User: I have a 70-residue minibinder for the yippee-like protein At4g27740 from Pentapetalae. How does the starting design sit on it?

Target: MAANKTLPTYFCRNCENPLALGEDLISKKFVGASGPAFMFSHAMNVVVGPKIGRKLITGSYVVADVMCSKCGETLGWKYVETFDLKQRYKEGMFVIEKLKLTKRY

Starting binder: SEEELDRLERDLELWGAEQDFDARAYRRYRALMREFRRQRRRGAPASALERVVRKIYRLYAAADPPDRYQ

Modelled complex:
Amino acid sequence: MAANKTLPTYFCRNCENPLALGEDLISKKFVGASGPAFMFSHAMNVVVGPKIGRKLITGSYVVADVMCSKCGETLGWKYVETFDLKQRYKEGMFVIEKLKLTKRY
Amino acid sequence: SEEELDRLERDLELWGAEQDFDARAYRRYRALMREFRRQRRRGAPASALERVVRKIYRLYAAADPPDRYQ
Repeated sequence: MAANKTLPTYFCRNCENPLALGEDLISKKFVGASGPAFMFSHAMNVVVGPKIGRKLITGSYVVADVMCSKCGETLGWKYVETFDLKQRYKEGMFVIEKLKLTKRY
Repeated sequence: SEEELDRLERDLELWGAEQDFDARAYRRYRALMREFRRQRRRGAPASALERVVRKIYRLYAAADPPDRYQ
């Protein structure tokens, strides 16, 4: 029997497109434009927009907006480039706003 | 590949050295690095290594204040 108990899958709240696995959840301590956001090491069924420089509380980054591939709902951002070794592990990770998600076990 | 795993292990060390871990988090980070090396030496499947790496990523993320737009 697997050592892990059931982890949820996260879906687009608007159209139920699957977006991320619970096993890929890295942190719930992020904050996006609409409030709390979750960082995942991987996301599926998303479209990544143009790269833009942004200043976040932990530093400046190159990020890209992330949208649901099915309905186009704006979800959050992807870290494209970091400039500080402390933050470099974030490259390639996705932050999705909690209000954009629903989960199923 | 062994090259990709060599790069990943070096990155995990480099990124870990940059974190402001408290003592408890640092001990857990060191234990996870030992587990990653042990699993790798045993030829564990990629999924097992990925589980350890995600735990390390969670420690990196926990070491900082909550991130947000300014």

Advisor: Every structure and outcome here is computed, and none has been checked by experiment. Binder W15, E18, Q19 and D20, in and just after the first helix, meet the target helix spanning L85 to K90. The binder's third helix sets R54, Y57, R58 and Y60 against a surface that includes target E23 to I26, Y89 and M93. Its tail, from D64 to Q70, reaches across target Q87, F30, V31, T58 and W77.

User: Binder D20 forms a salt bridge with target K86, and binder Y60 rests on target Y89. What happens to affinity with D20P+Y60F?

Advisor: Predicted affinity falls. P20 only grazes target N45, F60 has no consistent partner, and contacts with target L85 and E23 are lost elsewhere. The missing charge or the missing hydroxyl could be responsible.

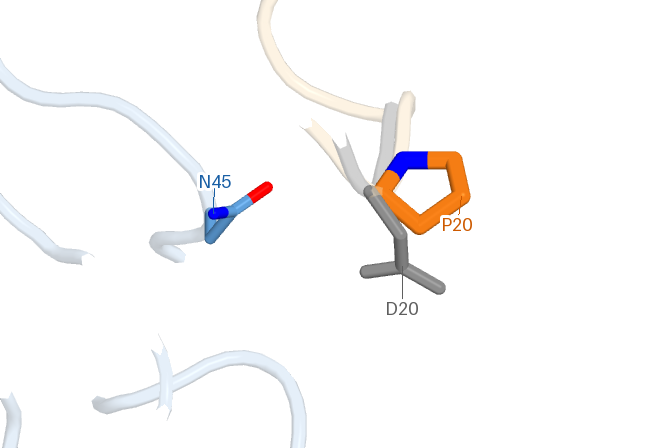
D20P is shown near target N45, with the old side chain gray, the new one orange and the target blue. These views use one predicted model apiece and draw its polar contacts as dashes; the text counts only contacts that most of the models share.

User: Binder Q70 lies against target L56 and I57. Which binds more strongly, Q70I or the parent sequence?

Advisor: The variant is predicted to be stronger, so Q70I is carried forward. I70 makes no lasting contact with the target, which leaves the gain unexplained.

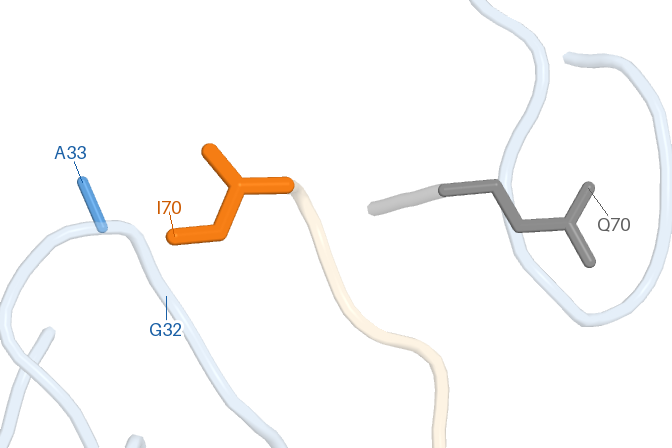
Q70I is shown with target G32 and A33.

User: Binder R68 leans on target V31 and I57. Suppose I claim that R68G is a better binder than the parent sequence. Do you agree?

Advisor: I disagree; it is predicted to bind far worse, and the binder cannot be placed reliably. Glycine probably both removes the contact surface and loosens the tail.

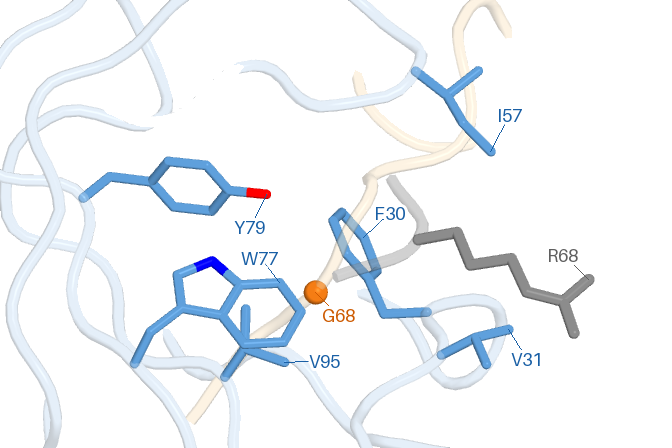
R68G is shown among target F30, V31, I57 and W77.

User: Binder E18, in the first helix, touches target L85 and K86. Does E18A improve binding?

Advisor: Yes, predicted binding goes up, and E18A joins the parent sequence. A18 keeps both contacts, though binder Y69 loses one with target G32. A small, helix-favoring nonpolar residue may suit the spot beside that leucine better than a carboxylate.

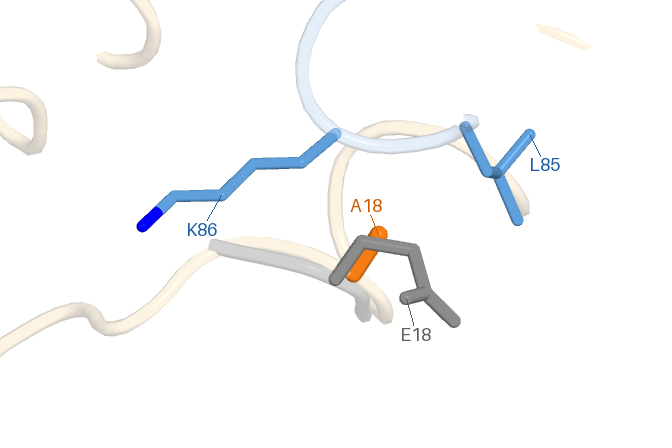
E18A is shown beside target L85 and K86.

User: With Y60L, replacing the binder ring that rests on target Y89, would the complex be more or less stable?

Advisor: Much less stable, by prediction. L60 still reaches target Y89, while binder R54 loses its contact with target I26. Tyrosine's shape may help seat the third helix, but the contacts hardly explain so large a drop.

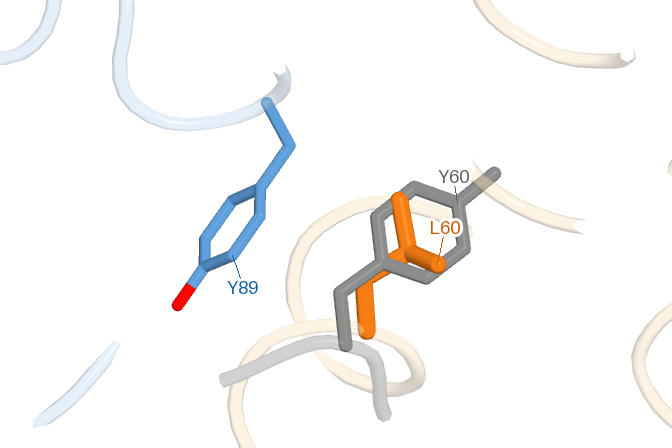
Y60L is shown beside target Y89.

User: Binder Q19 hydrogen-bonds to the backbone of target K86. Binder Y69 bonds to target V31 and R54 and lies against that arginine, L56 and W77. Summarise the binding consequence of Q19Y+Y69I.

Advisor: Greatly reduced binding is predicted. Y19 keeps its bond and touches target K86 and Y89, while I69 retains only target L56 and W77. The tail's lost hydrogen bonds are a plausible cause, although neither substitution is isolated.

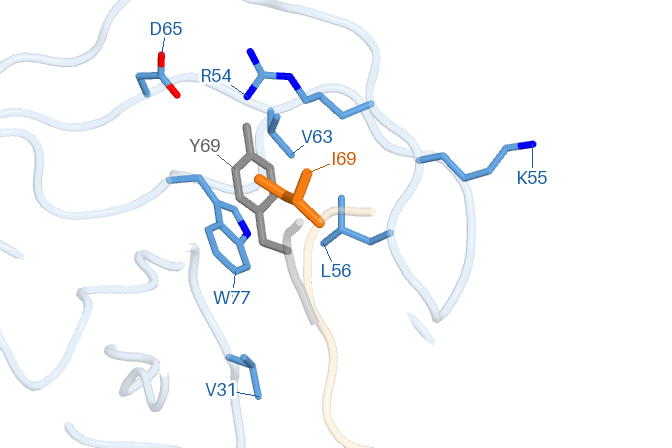
Y69I is shown among target V31, R54, L56 and W77.

User: Binder Y57 nestles against target I26, Y89 and M93, and binder D64 makes polar contacts with target K29, K86 and Q87. What does Y57L+D64N do to affinity?

Advisor: Computed affinity falls sharply, and no dependable bound arrangement emerges. Leucine may underfill the hydrophobic patch, but this design cannot separate that from the lost charge.

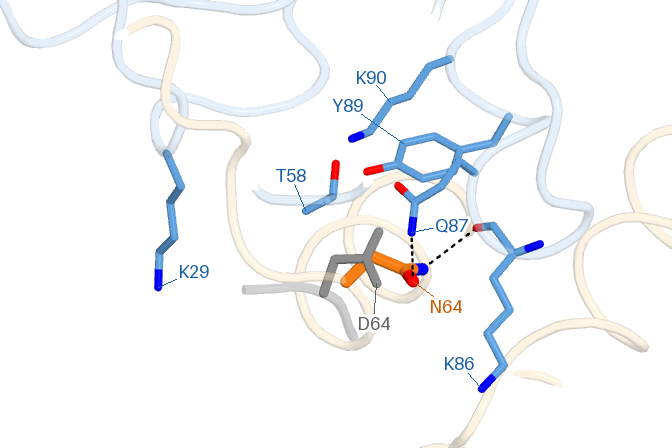
D64N is shown among target K29, K86, Q87 and K90.

User: Take Y57V alone, at that same patch. How does it rank against the parent sequence?

Advisor: The parent sequence is predicted to bind far more strongly. The variant has no trustworthy placement, suggesting that valine, small and poorly suited to helices, cannot stand in for the ring.

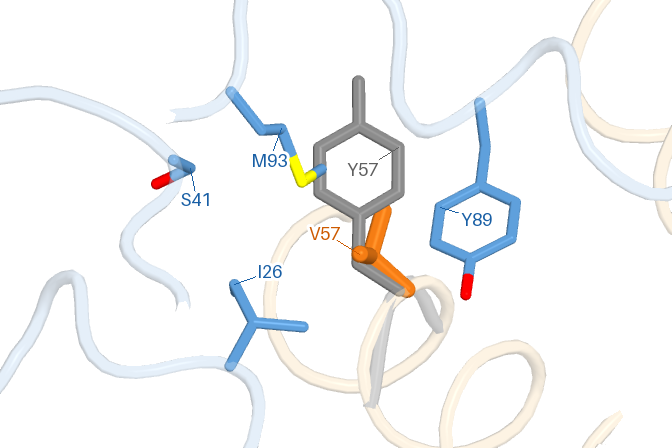
Y57V is shown with target I26, S41, Y89 and M93.

User: Binder R54 forms salt bridges with target E23 and D24 and touches I26, while binder D64 pairs with target K86. My claim is that R54N+D64N beats the parent sequence. Agree or disagree?

Advisor: Agree, it is predicted to bind better, and both substitutions are kept. N54 hydrogen-bonds to target D24, S41 and the E23 backbone, and still touches I26. N64 keeps only the bond to target Q87. Binder Y57 gains target S41 and binder P66 gains target F30, while backbone bonds to target K29 disappear. Short, neutral hydrogen bonders may allow a fit that outweighs the lost salt bridges.

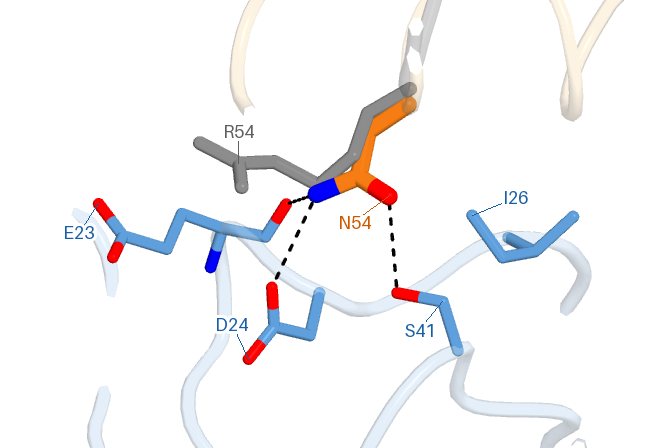
R54N is shown with target E23, D24, I26 and S41.

User: Binder N64 now bonds to target Q87. Would restoring the charge with N64D make the complex more or less stable?

Advisor: Less stable, as modelled. D64 bonds to target Q87 and Y89 and pairs with K90, but binder P65 loses target T58. With binder N54 present, the neutral residue is favored, perhaps because the charge pulls the tail out of position.

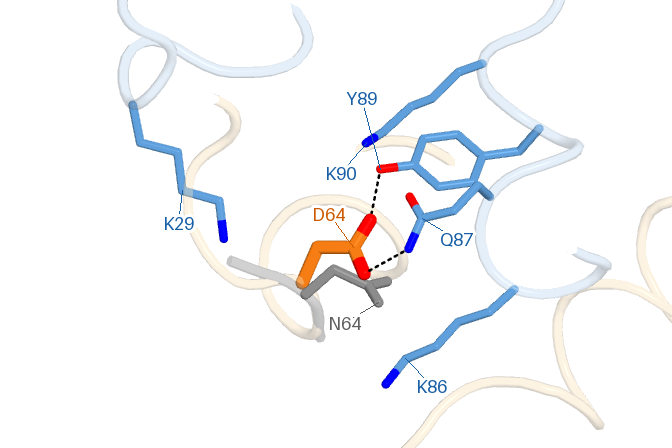
N64D is shown among target K86, Q87, Y89 and K90.

User: Binder A61 only brushes target I26, S27, M39 and Y89. Binder D67 hydrogen-bonds to target V31, T58 and Y79 and forms a salt bridge with K90. How would you sum up A61I+D67S?

Advisor: Predicted binding is much reduced. I61 settles against target F30, M39 and Y89, but S67 merely skims target F30 and T58, and binder N64, P65 and R68 lose contacts too. Losing the aspartate's network probably unseats the tail, though added bulk at 61 may contribute.

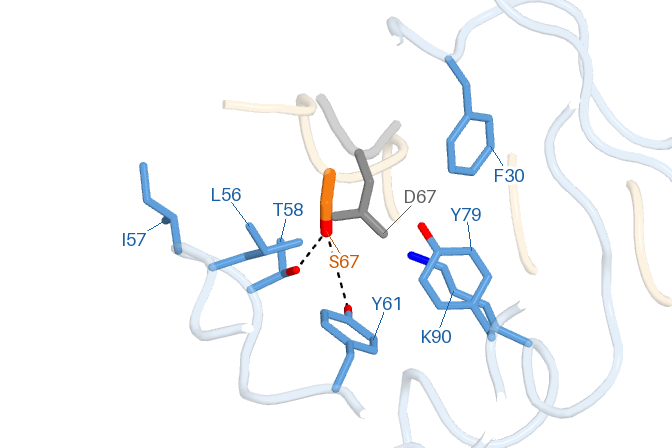
D67S is shown among target F30, T58, Y79 and K90.

User: Binder P66 sits against target K29 and F30. What happens to affinity with P66K?

Advisor: It is expected to fall. K66 keeps target K29 but loses F30. Proline likely stiffens the tail and offers its ring to the phenylalanine, which a flexible lysine does less well.

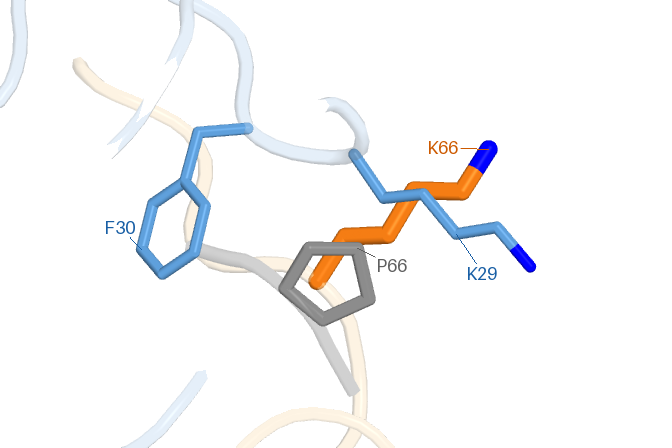
P66K is shown beside target K29 and F30.

User: Binder R58 bonds to the backbone of target E23 and L25 and touches I26, and binder R68 covers target V31 and I57. Which is stronger, R58N+R68W or the parent sequence?

Advisor: The parent sequence has the stronger predicted binding. N58 bonds only to the backbone of target I26, whereas W68 keeps both partners. Binder Y69 gains target V63 and D65, and binder P66 loses target F30. Asparagine's shorter reach may be the cost, but the tryptophan cannot be ruled out.

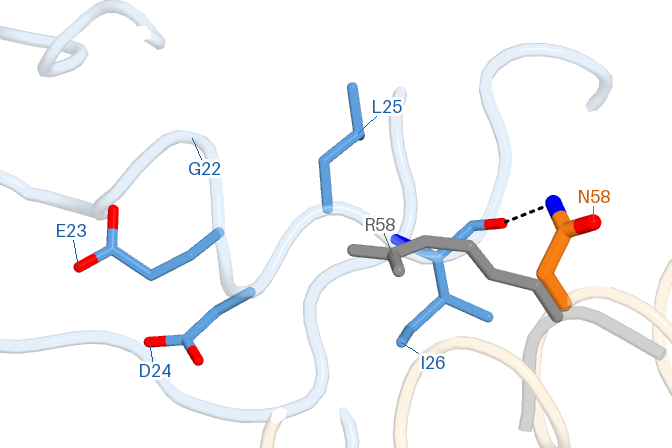
R58N is shown with target G22 through I26.

User: Back to binder A61, lightly touching target I26, S27, M39 and Y89. I claim A61Y binds better than the parent sequence. Do you agree?

Advisor: No, it is predicted to bind far worse, with no reliable docking. There is probably too little room for a ring, which also fits the result for the design containing A61I.

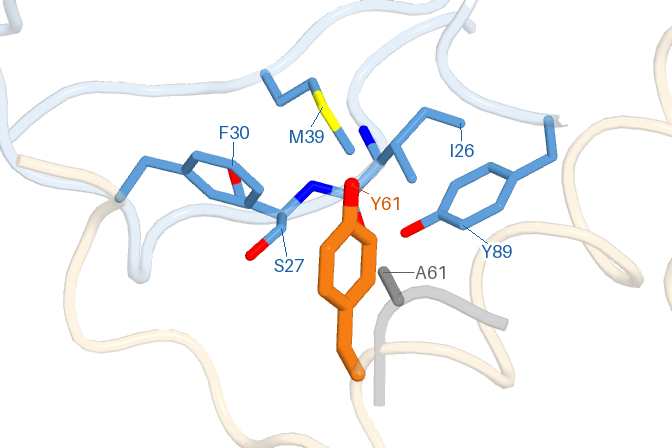
A61Y is shown among target I26, S27, F30, M39 and Y89.

User: Binder A18 contacts target L85 and K86, and binder P65 contacts target I57 and T58. Does A18W+P65S bind better?

Advisor: No, computed binding is much worse. W18 keeps only target L85, which binder L14 no longer reaches, and S65 scarcely meets target T58. Crowding at the helix, a slacker tail or both could account for it.

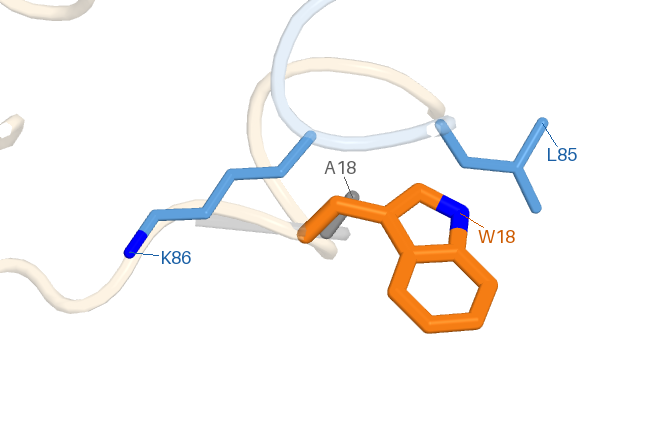
A18W is shown beside target L85 and K86.

User: Binder Y69 pairs its backbone with target V31, lies against target G32, A33 and W77, and bonds to target R54. Would Y69R make the complex more or less stable?

Advisor: About equally stable in the prediction, so the parent sequence stays. R69 keeps the backbone bond and its contacts with target R54 and W77. A new salt bridge with target D65 may offset the repulsion from target R54.

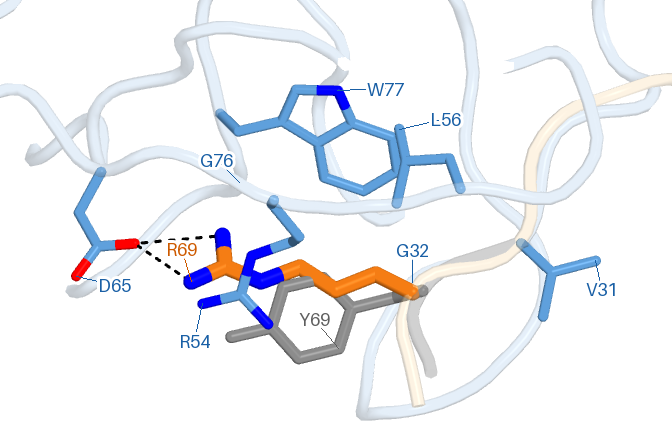
Y69R is shown among target V31, R54, D65 and W77.

User: Summarise the effect of D67I, at the binder aspartate that links target V31, T58, Y79 and K90.

Advisor: Modelled binding is greatly reduced. I67 touches target F30 and T58 but makes none of the polar bonds, and binder P65 loses target T58. This site appears to need a carboxylate to satisfy its hydroxyls and lysine.

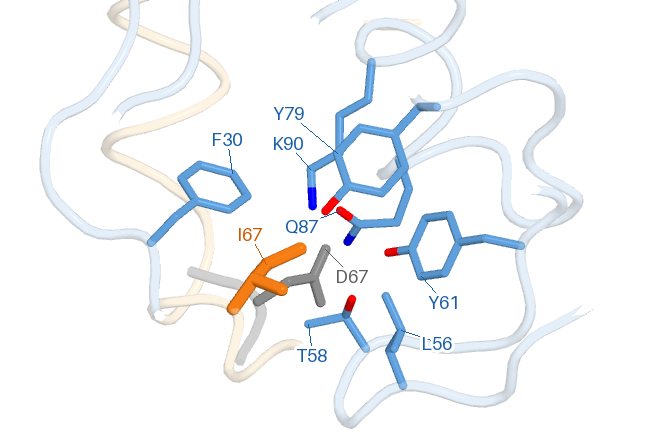
D67I is shown among target F30, T58, Y79 and K90.

User: In the present parent sequence, binder Y57 touches target S41 as well as I26, Y89 and M93. How does Y57V rank against this one?

Advisor: The parent sequence is again predicted to bind more strongly, though by less than before. V57 still reaches target I26, Y89 and M93 but not S41. Binder A61 and I70 gain contacts, while binder P66 loses target F30. Valine probably fills the patch less completely.

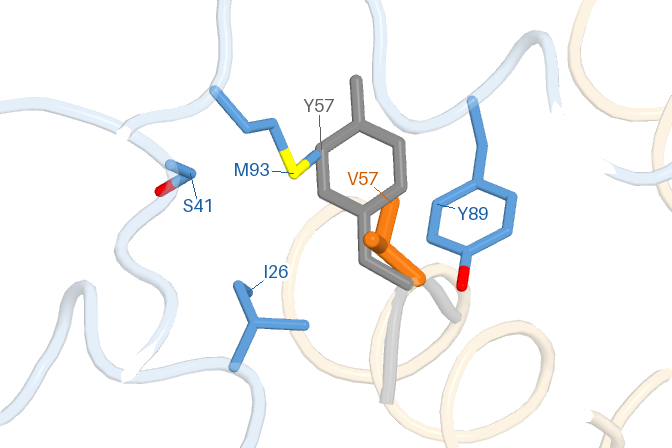
Y57V is shown with target I26, S41, Y89 and M93.

User: Which design comes out best overall?

Advisor: The one carrying E18A+R54N+D64N+Q70I. It is predicted to bind far better than the starting design, and its interface is modelled with confidence.

Final binder: SEEELDRLERDLELWGAAQDFDARAYRRYRALMREFRRQRRRGAPASALERVVNKIYRLYAAANPPDRYI

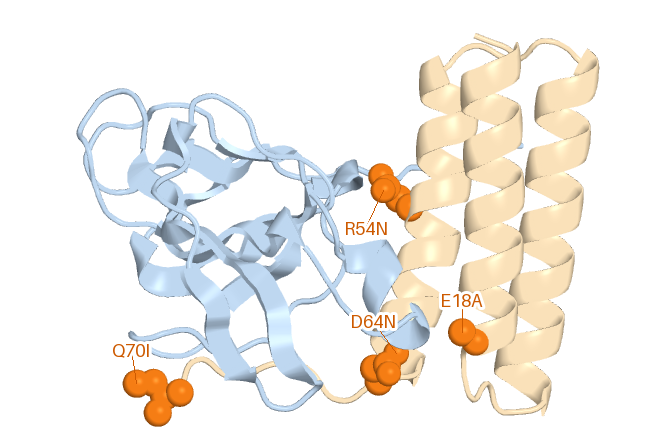
The whole final complex is shown with the target pale blue, the binder pale orange and the changed side chains as orange spheres.

User: What does this target want from a binder?

Advisor: The predictions favor a tail anchored by aspartate at binder 67, facing target T58, Y79 and K90. Around it, they favor proline at 66 against target F30 and a substantial side chain at 68 over target V31 and I57. Binder 69 accepts tyrosine or arginine, both of which keep the backbone bond to target V31. Isoleucine at 70 helps for reasons the contacts do not reveal.

On the binder's third helix, they favor tyrosines at 57 and 60 around target Y89, a small residue at 61 and possibly arginine's reach at 58. Asparagines at 54 and 64 do well together, with direct support only for 64. On the first helix, alanine at 18 suits target L85 and K86.

They disfavor shrinking those two tyrosines, crowding 61, putting glycine at 68 or lysine at 66, and removing the carboxylate at 67. An added salt bridge is no sure gain: the charge at binder 67 appears central, while the predictions prefer 64 without one.